# Designing a minibinder against a Veillonellaceae four-helix bundle protein

The target is a four-helix bundle protein from Veillonellaceae.

Target sequence: MDHKDLIVWQKAILLTQVIYSLTKQFPRDEVFGLTNQIRRAVISVPSNIAEGFNRGSDKEFIYFLKVAKGSAAEVETQLIISKKLNYINDDDVKPALDLYNEIVRMLGTLIIKIEKKLERKADL

Starting binder sequence: SKRRKELLKAILKELKKSLEEVKKQLKAVKKLYEFAKAIMESGSSPSGERTVEILREILVLLASEYKSLKRQIDKVEFELDLA

Backbone model:
Amino acid sequence: MDHKDLIVWQKAILLTQVIYSLTKQFPRDEVFGLTNQIRRAVISVPSNIAEGFNRGSDKEFIYFLKVAKGSAAEVETQLIISKKLNYINDDDVKPALDLYNEIVRMLGTLIIKIEKKLERKADL
Amino acid sequence: SKRRKELLKAILKELKKSLEEVKKQLKAVKKLYEFAKAIMESGSSPSGERTVEILREILVLLASEYKSLKRQIDKVEFELDLA
Repeated sequence: MDHKDLIVWQKAILLTQVIYSLTKQFPRDEVFGLTNQIRRAVISVPSNIAEGFNRGSDKEFIYFLKVAKGSAAEVETQLIISKKLNYINDDDVKPALDLYNEIVRMLGTLIIKIEKKLERKADL
Repeated sequence: SKRRKELLKAILKELKKSLEEVKKQLKAVKKLYEFAKAIMESGSSPSGERTVEILREILVLLASEYKSLKRQIDKVEFELDLA
């Protein structure tokens, strides 16, 4: 297990906790809509990181990290919508967005590192 | 009446859809919980314990939602049998 993979995965779990807490205050008529959608998206972030790690190949790891990054972008969009709908305020949203930005930066860096590793192997 | 019966059927459909979504979330979080436990036991730090506890709390929340949905489904099915 790579120590850096553990850090981004742990931050994704923390984001999951934050989202589940925030969505408790969403209106009941969103239970089948926005609440469920954002919870599904945020769970996918750490789930895909772990899946990519367990597959054991660099090519598959990149694939699942990119899926995780896409799921994180979905969470960001749904937080913005939730704020525009006044379900949450700026103070609620900021910690979640800060975690999102940190996670996306770490995922992006990791993806580029592994892509460069694969490019060197392909040249041999 | 026919109108009440159709309303109950619509409510039941949405409840069952929600139950399936909660089941999917439970399955995903259980996998994360087991992964977190394995990491903690193999060389854990204080942050490993926090991660496991976060996931346990989410599992408790989802289990409660599952039970609530099952109760609502049972109630609507009973009312539908009476309609």

All structures and outcomes described here are computed predictions, and none has been confirmed by experiment.

## The two helices against the target

On the binder's first helix, E21 rests against target N36 and forms a salt bridge with target R40, while I39 meets target M1 and L6. How do E21F and I39E together change affinity?

They are predicted to lower it greatly, and the starting design stays. The mutant has no reliable placement on the target. Losing a charge pair or putting a charge beside nonpolar side chains could each be responsible.

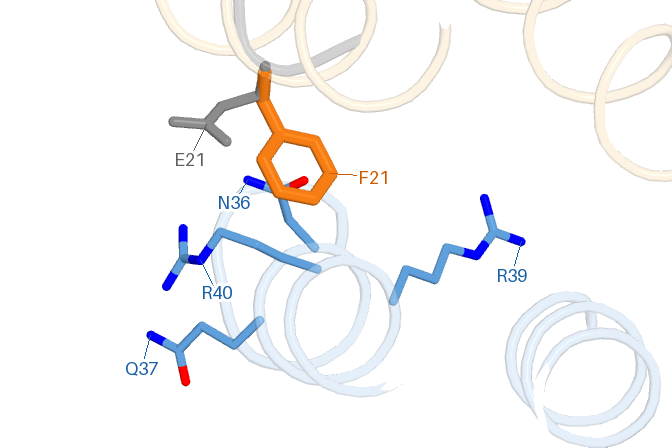
E21F overlaid on the earlier pose, with the old side chain in gray, the new one in orange and target N36, Q37, R39 and R40 in blue. Each close-up shows one of several predicted models, with close polar atoms joined by dashes; the text goes by what most predictions agree on, which may be fewer bonds.

On the second helix, T51 lies against target W9 and I13, and L62 against target Y20. Can you tell whether T51S with L62M improves or worsens binding?

Neither: the prediction is about level, and the pair is set aside. Serine keeps target W9 but loses I13, and methionine only grazes target Y20. Binder I54 gains target L14 while E21 loses its partners, so gains and losses may cancel.

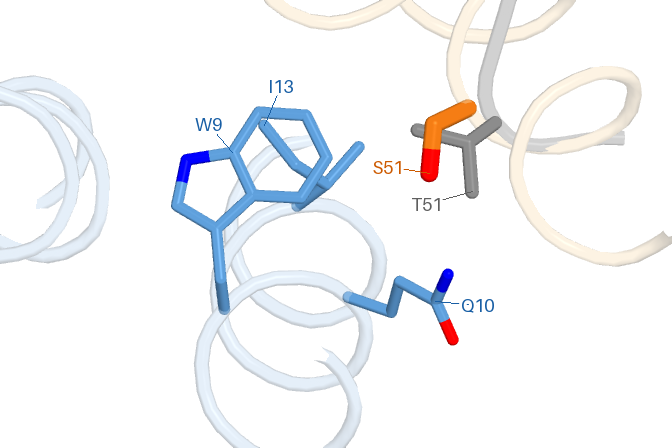
T51S beside target W9, Q10 and I13.

One turn along from T51, binder L55 presses on target I13. Would L55Y disrupt binding?

Yes, predicted binding suffers badly, so leucine stays. No dependable bound arrangement emerges. The site may require leucine's particular shape, which a rigid ring with a polar tip cannot supply.

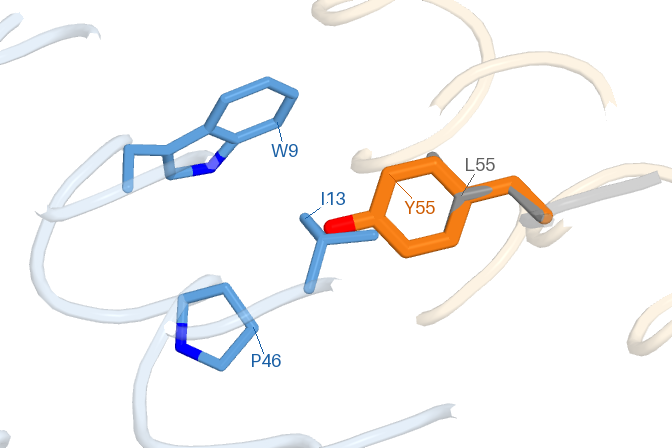
L55Y overlaid on the earlier pose, near target W9, I13 and P46.

Return to binder T51, which contacts target W9 and I13. What does T51S alone do to affinity?

It raises predicted affinity, making this the best design so far. Serine holds both contacts, although binder L32 loses target I13. Dropping a methyl group may let the helix settle more comfortably, and the comparison suggests that L62M offset this benefit earlier.

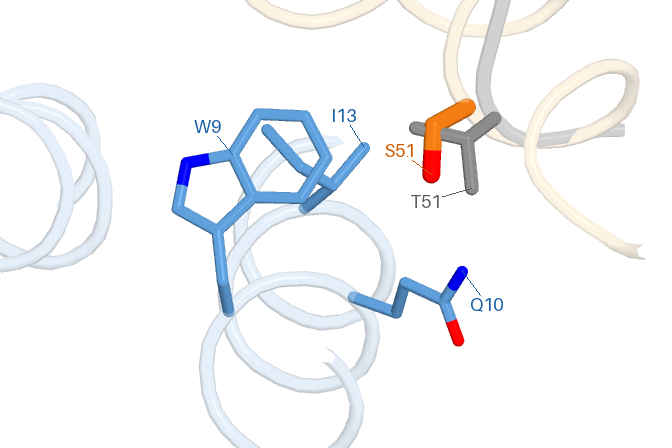
T51S with target W9, Q10 and I13.

Phenylalanine offers a ring without tyrosine's hydroxyl. At binder L55, next to target I13, does L55F improve or worsen binding?

It sharply worsens modelled binding and is dropped. The mutant cannot be placed with confidence. Since both rings fare badly, size or shape is a likelier obstacle than the hydroxyl.

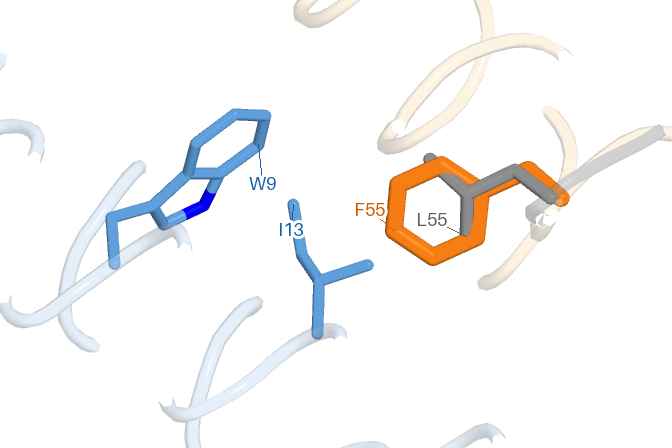
L55F beside target W9 and I13.

Farther along the second helix from L55 and its contact with target I13, binder E65 forms a salt bridge with target R39. Would L55I with E65M disrupt binding?

Yes, severely in the prediction, and neither change is kept. No trustworthy complex is available to inspect. Isoleucine branches closer to the backbone than leucine and may fit poorly, while methionine cannot pair with arginine's charge. Either could account for the loss.

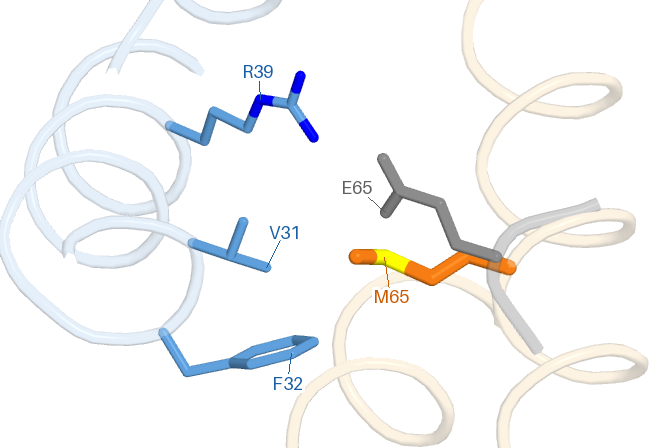
E65M overlaid on the earlier pose, near target V31, F32 and R39.

## Along the target helix from Q10 to Y20

Near the start of the second helix, binder S47 hydrogen-bonds to target Q10, and S51 sits against target W9 and I13. How do S47Y and S51L affect affinity?

They are expected to lower it, so both serines stay. Both new side chains touch target Q10, but the hydrogen bond is gone. Binder L32 regains target I13, and target W9 trades binder A36 for I39. The added bulk apparently fails to repay the lost bond or the altered fit.

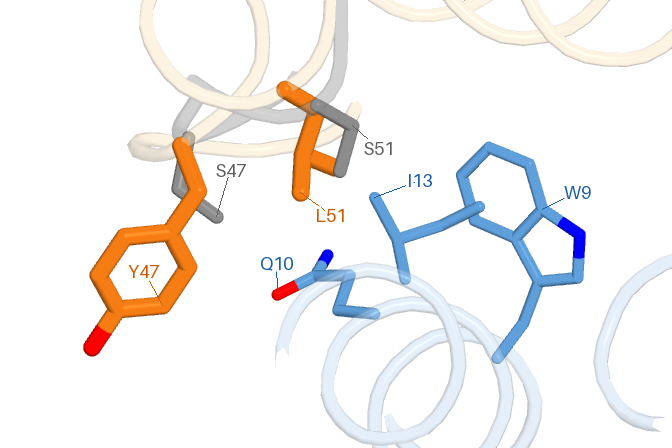
S47Y and S51L among target W9, Q10 and I13.

Binder R50, on the same helix, leans on target L14. Does R50L help or hurt binding?

Neither, as the computed effect looks neutral, and arginine stays. Leucine hardly reaches target L14, while binder I39 picks up target W9. Arginine's long carbon chain may already provide what nonpolar contact is available here.

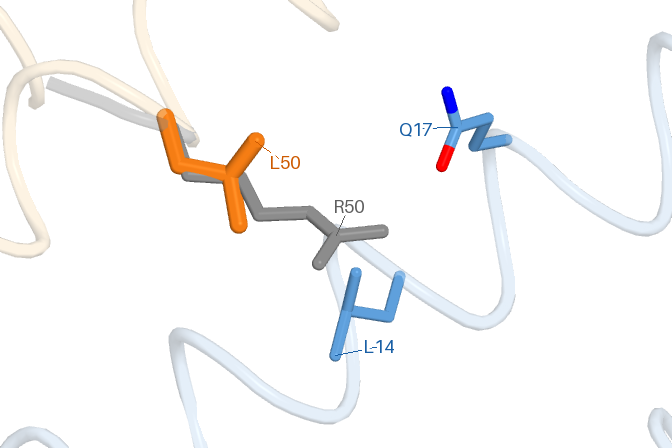
R50L near target L14 and Q17.

Midway along the second helix, I58 contacts target T16 and Y20, and L62 shares that tyrosine. Would I58L with L62Y disturb binding?

Yes, the predicted loss is large, and the pair is discarded. The binder's position becomes uncertain. Altered branching and a new ring may spoil the fit around target Y20, though their effects cannot be separated.

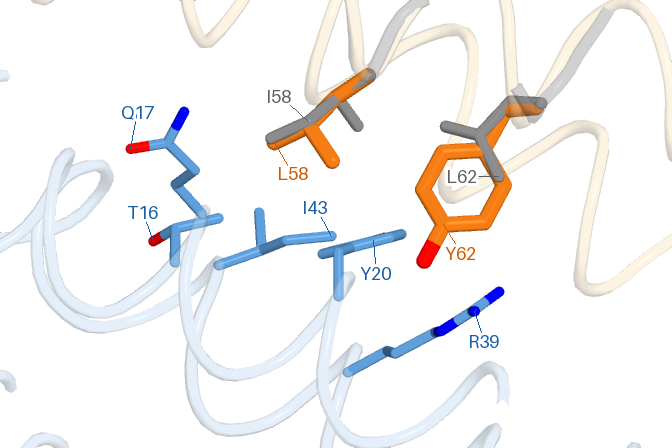
I58L and L62Y overlaid on the earlier pose, with target T16, Q17, Y20, R39 and I43.

## The two ends of the interface

Binder E14, on the first helix, has no steady target contact, and G48, early in the second, only brushes target Q10. How do E14K and G48L change affinity?

They raise it in the prediction, and both join T51S in the best design so far. Lysine lies against target F32, and leucine lightly touches target L6, W9 and Q10. Lysine's long, positively charged side chain can suit an aromatic ring, and leucine favors a helix more than glycine does, so either may contribute.

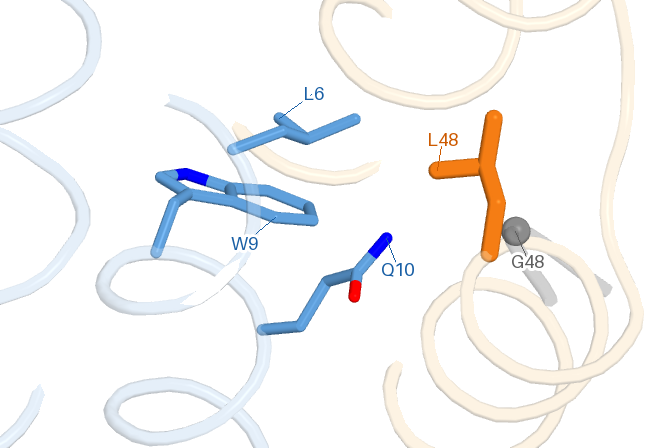
G48L near target L6, W9 and Q10.

Late in the first helix, binder F35 nestles among target W9, A50, F53 and N54. Can you tell whether F35V improves or worsens binding?

It worsens predicted binding, so phenylalanine stays. Valine retains only target W9. Binder K31 gains a salt bridge to target E51, but binder K14, E21 and S51 lose contact with target F32, N36 and W9, respectively. Valine is probably too short to span this patch.

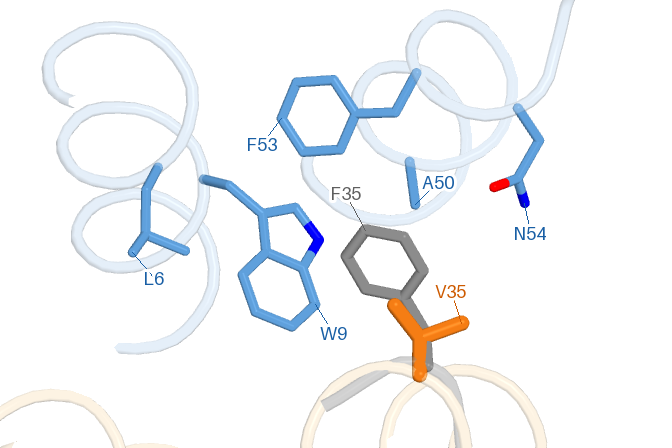
F35V among target L6, W9, A50, F53 and N54.

Earlier on that helix, L15 skims target F32, while E21 contacts target N36 and pairs with target R40. Would L15E with E21I disrupt binding?

Yes, modelled binding weakens, and the mutant is set aside. Binder E15 finds no steady partner. Isoleucine keeps target N36 without the salt bridge, and binder Q25 loses its hydrogen bond to that asparagine. A greasy side chain may suit this polar spot poorly, or losing L15 may unsettle the binder's own packing.

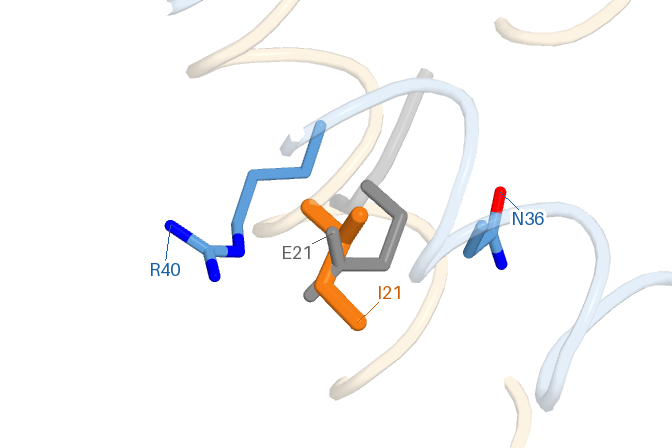
E21I beside target N36 and R40.

## The loop and the surface around target W9

Binder S45, in the loop between the helices, just reaches target Q10, and E57 on the second helix is similarly close to target Q17. What do S45P and E57M do to affinity?

They lower computed affinity steeply and are not retained. No convincing bound position appears, and such faint original contacts do not explain why. Proline might restrict the loop's shape, but it is not tested alone.

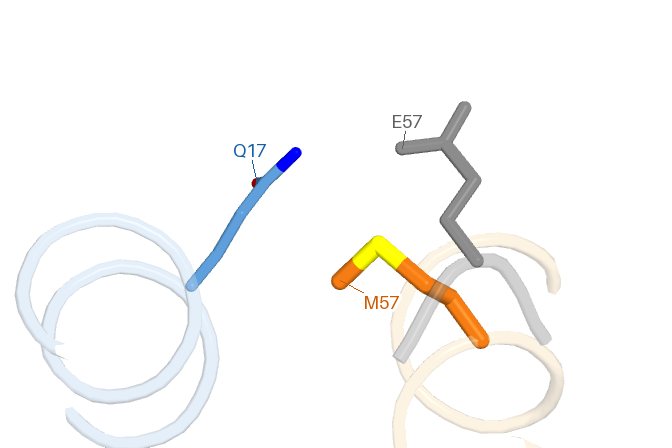
E57M beside target Q17.

On the first helix, K14 rests on target F32, and L32 fits among target W9, P46 and S47. Does K14E with L32F strengthen or weaken binding?

It is predicted to weaken it greatly, so lysine and leucine stay. The complex has no reliable geometry. Earlier designs tolerate glutamate at position 14, which makes crowding by the new ring the likelier cause, though an unproven one.

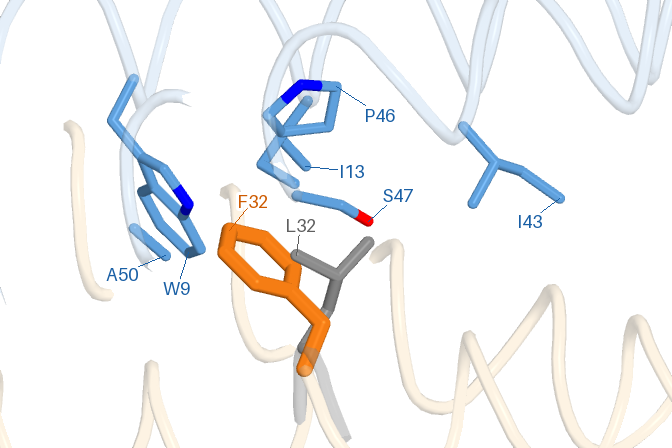
L32F overlaid on the earlier pose, among target W9, I13, I43, P46, S47 and A50.

Consider again binder F35, whose ring meets target W9, A50, F53 and N54. Would adding a hydroxyl through F35Y disrupt binding?

Yes, predicted binding falls, and F35 stays. Tyrosine keeps target W9 and A50 but loses F53 and N54. Taken with valine, this suggests that the patch prefers a side chain both large and wholly nonpolar.

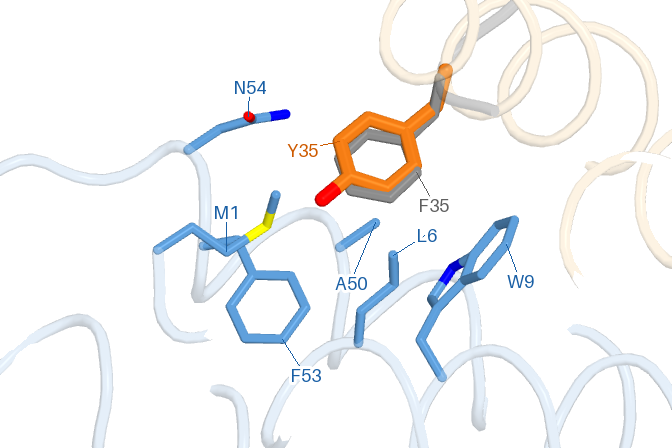
F35Y among target M1, L6, W9, A50, F53 and N54.

Also on the first helix, E21 engages target N36 and R40, and A36 sits against target W9. How do E21N and A36G change affinity?

They are expected to raise it, and both enter the best design so far. Asparagine keeps target N36 without the salt bridge, glycine scarcely meets target W9, and binder F35 gains target L6. Binder Q25 loses its hydrogen bond to target N36. Asparagine may suit the polar surroundings, or glycine may let the helix settle closer, but neither can be credited alone.

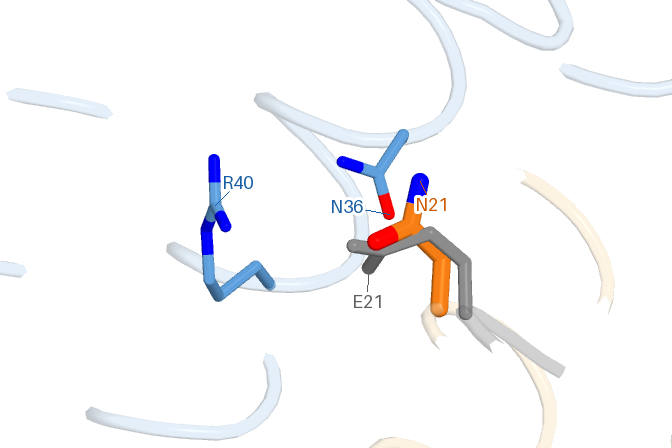
E21N beside target N36 and R40.

## The start of the second helix

Binder L48 makes glancing contact with target W9 and Q10, while I58 presses on target Y20. Can you tell whether L48I with I58L improves or worsens binding?

It makes modelled binding far worse, and both changes are dropped. The mutant lacks a dependable placement. Each change only moves a branch point, so shape probably matters. I58L appears in an earlier large loss too, but never by itself.

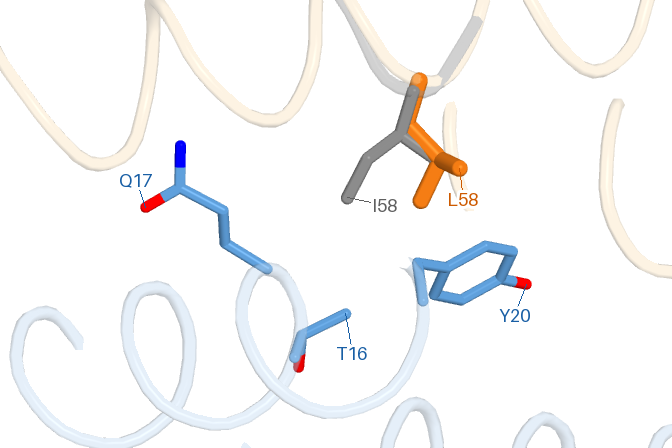
I58L overlaid on the earlier pose, near target T16, Q17 and Y20.

Binder L7, on the first helix, has no lasting target contact, whereas S47 hydrogen-bonds to target Q10. Would L7E with S47A disrupt binding?

Yes, the predicted damage is large, and neither is kept. Glutamate also finds no steady partner, alanine only grazes target Q10, and binder L61 loses target K24. The missing hydrogen bond is a plausible cause, although a charge at position 7 might also disturb the binder's fold.

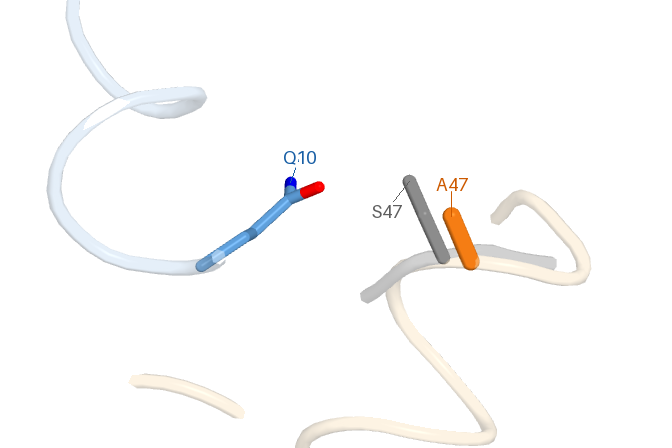
S47A beside target Q10.

Binder L48 touches target W9 and Q10 only lightly. What does L48M alone do to affinity?

It lowers predicted affinity greatly, so leucine stays. Methionine turns up against target Y63 and F64, outside the usual site, which suggests that the binder is modelled in a different position. Leucine's light contacts do not explain such sensitivity.

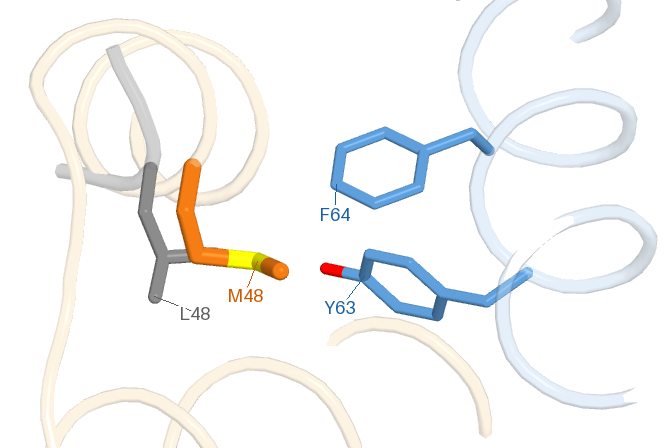
L48M near target Y63 and F64, with the earlier binder overlaid on the new pose.

## What this target wants from a binder

The best design overall carries E14K, E21N, A36G, G48L and T51S, and its predicted binding is far better than that of the starting design.

Final binder sequence: SKRRKELLKAILKKLKKSLENVKKQLKAVKKLYEFGKAIMESGSSPSLERSVEILREILVLLASEYKSLKRQIDKVEFELDLA

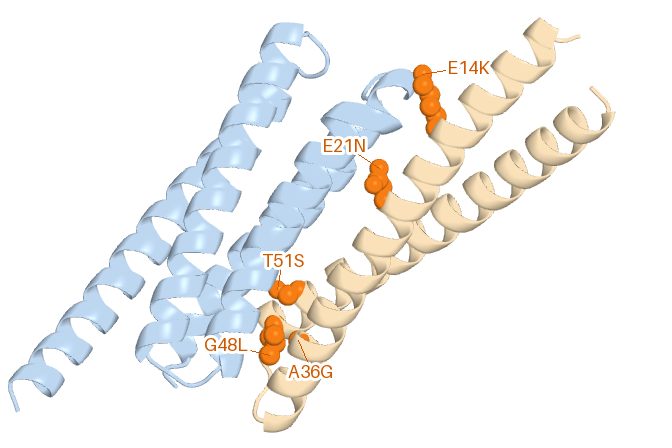
The whole final complex, with the target in pale blue, the binder in pale orange and side chains that differ from the start as orange spheres.

The predictions favor closely fitted nonpolar side chains around target W9 and I13. On the binder, that means phenylalanine at 35, reaching across to target F53, leucine at 55 and probably leucine at 32. Beside them, a small serine at 51 does better than threonine. Binder V29, I39 and I54 extend this surface, and I58, L61 and L62 cover target Y20 and K24.

The favored design also keeps hydrogen bonds from binder S47 to target Q10 and from binder Q25 to target Y20, plus the salt bridge from binder E65 to target R39. The salt bridge to target R40 appears dispensable. Binder K14 with L48, and N21 with G36, are supported only as pairs.

The predictions argue against aromatic rings at binder position 55, valine or tyrosine at 35, and methionine at 48. Less directly, through paired changes, they discourage extra bulk at 32 or 51, leucine at 58 and the loss of serine at 47. Overall, they favor matching this target's shape over simply adding hydrophobic surface.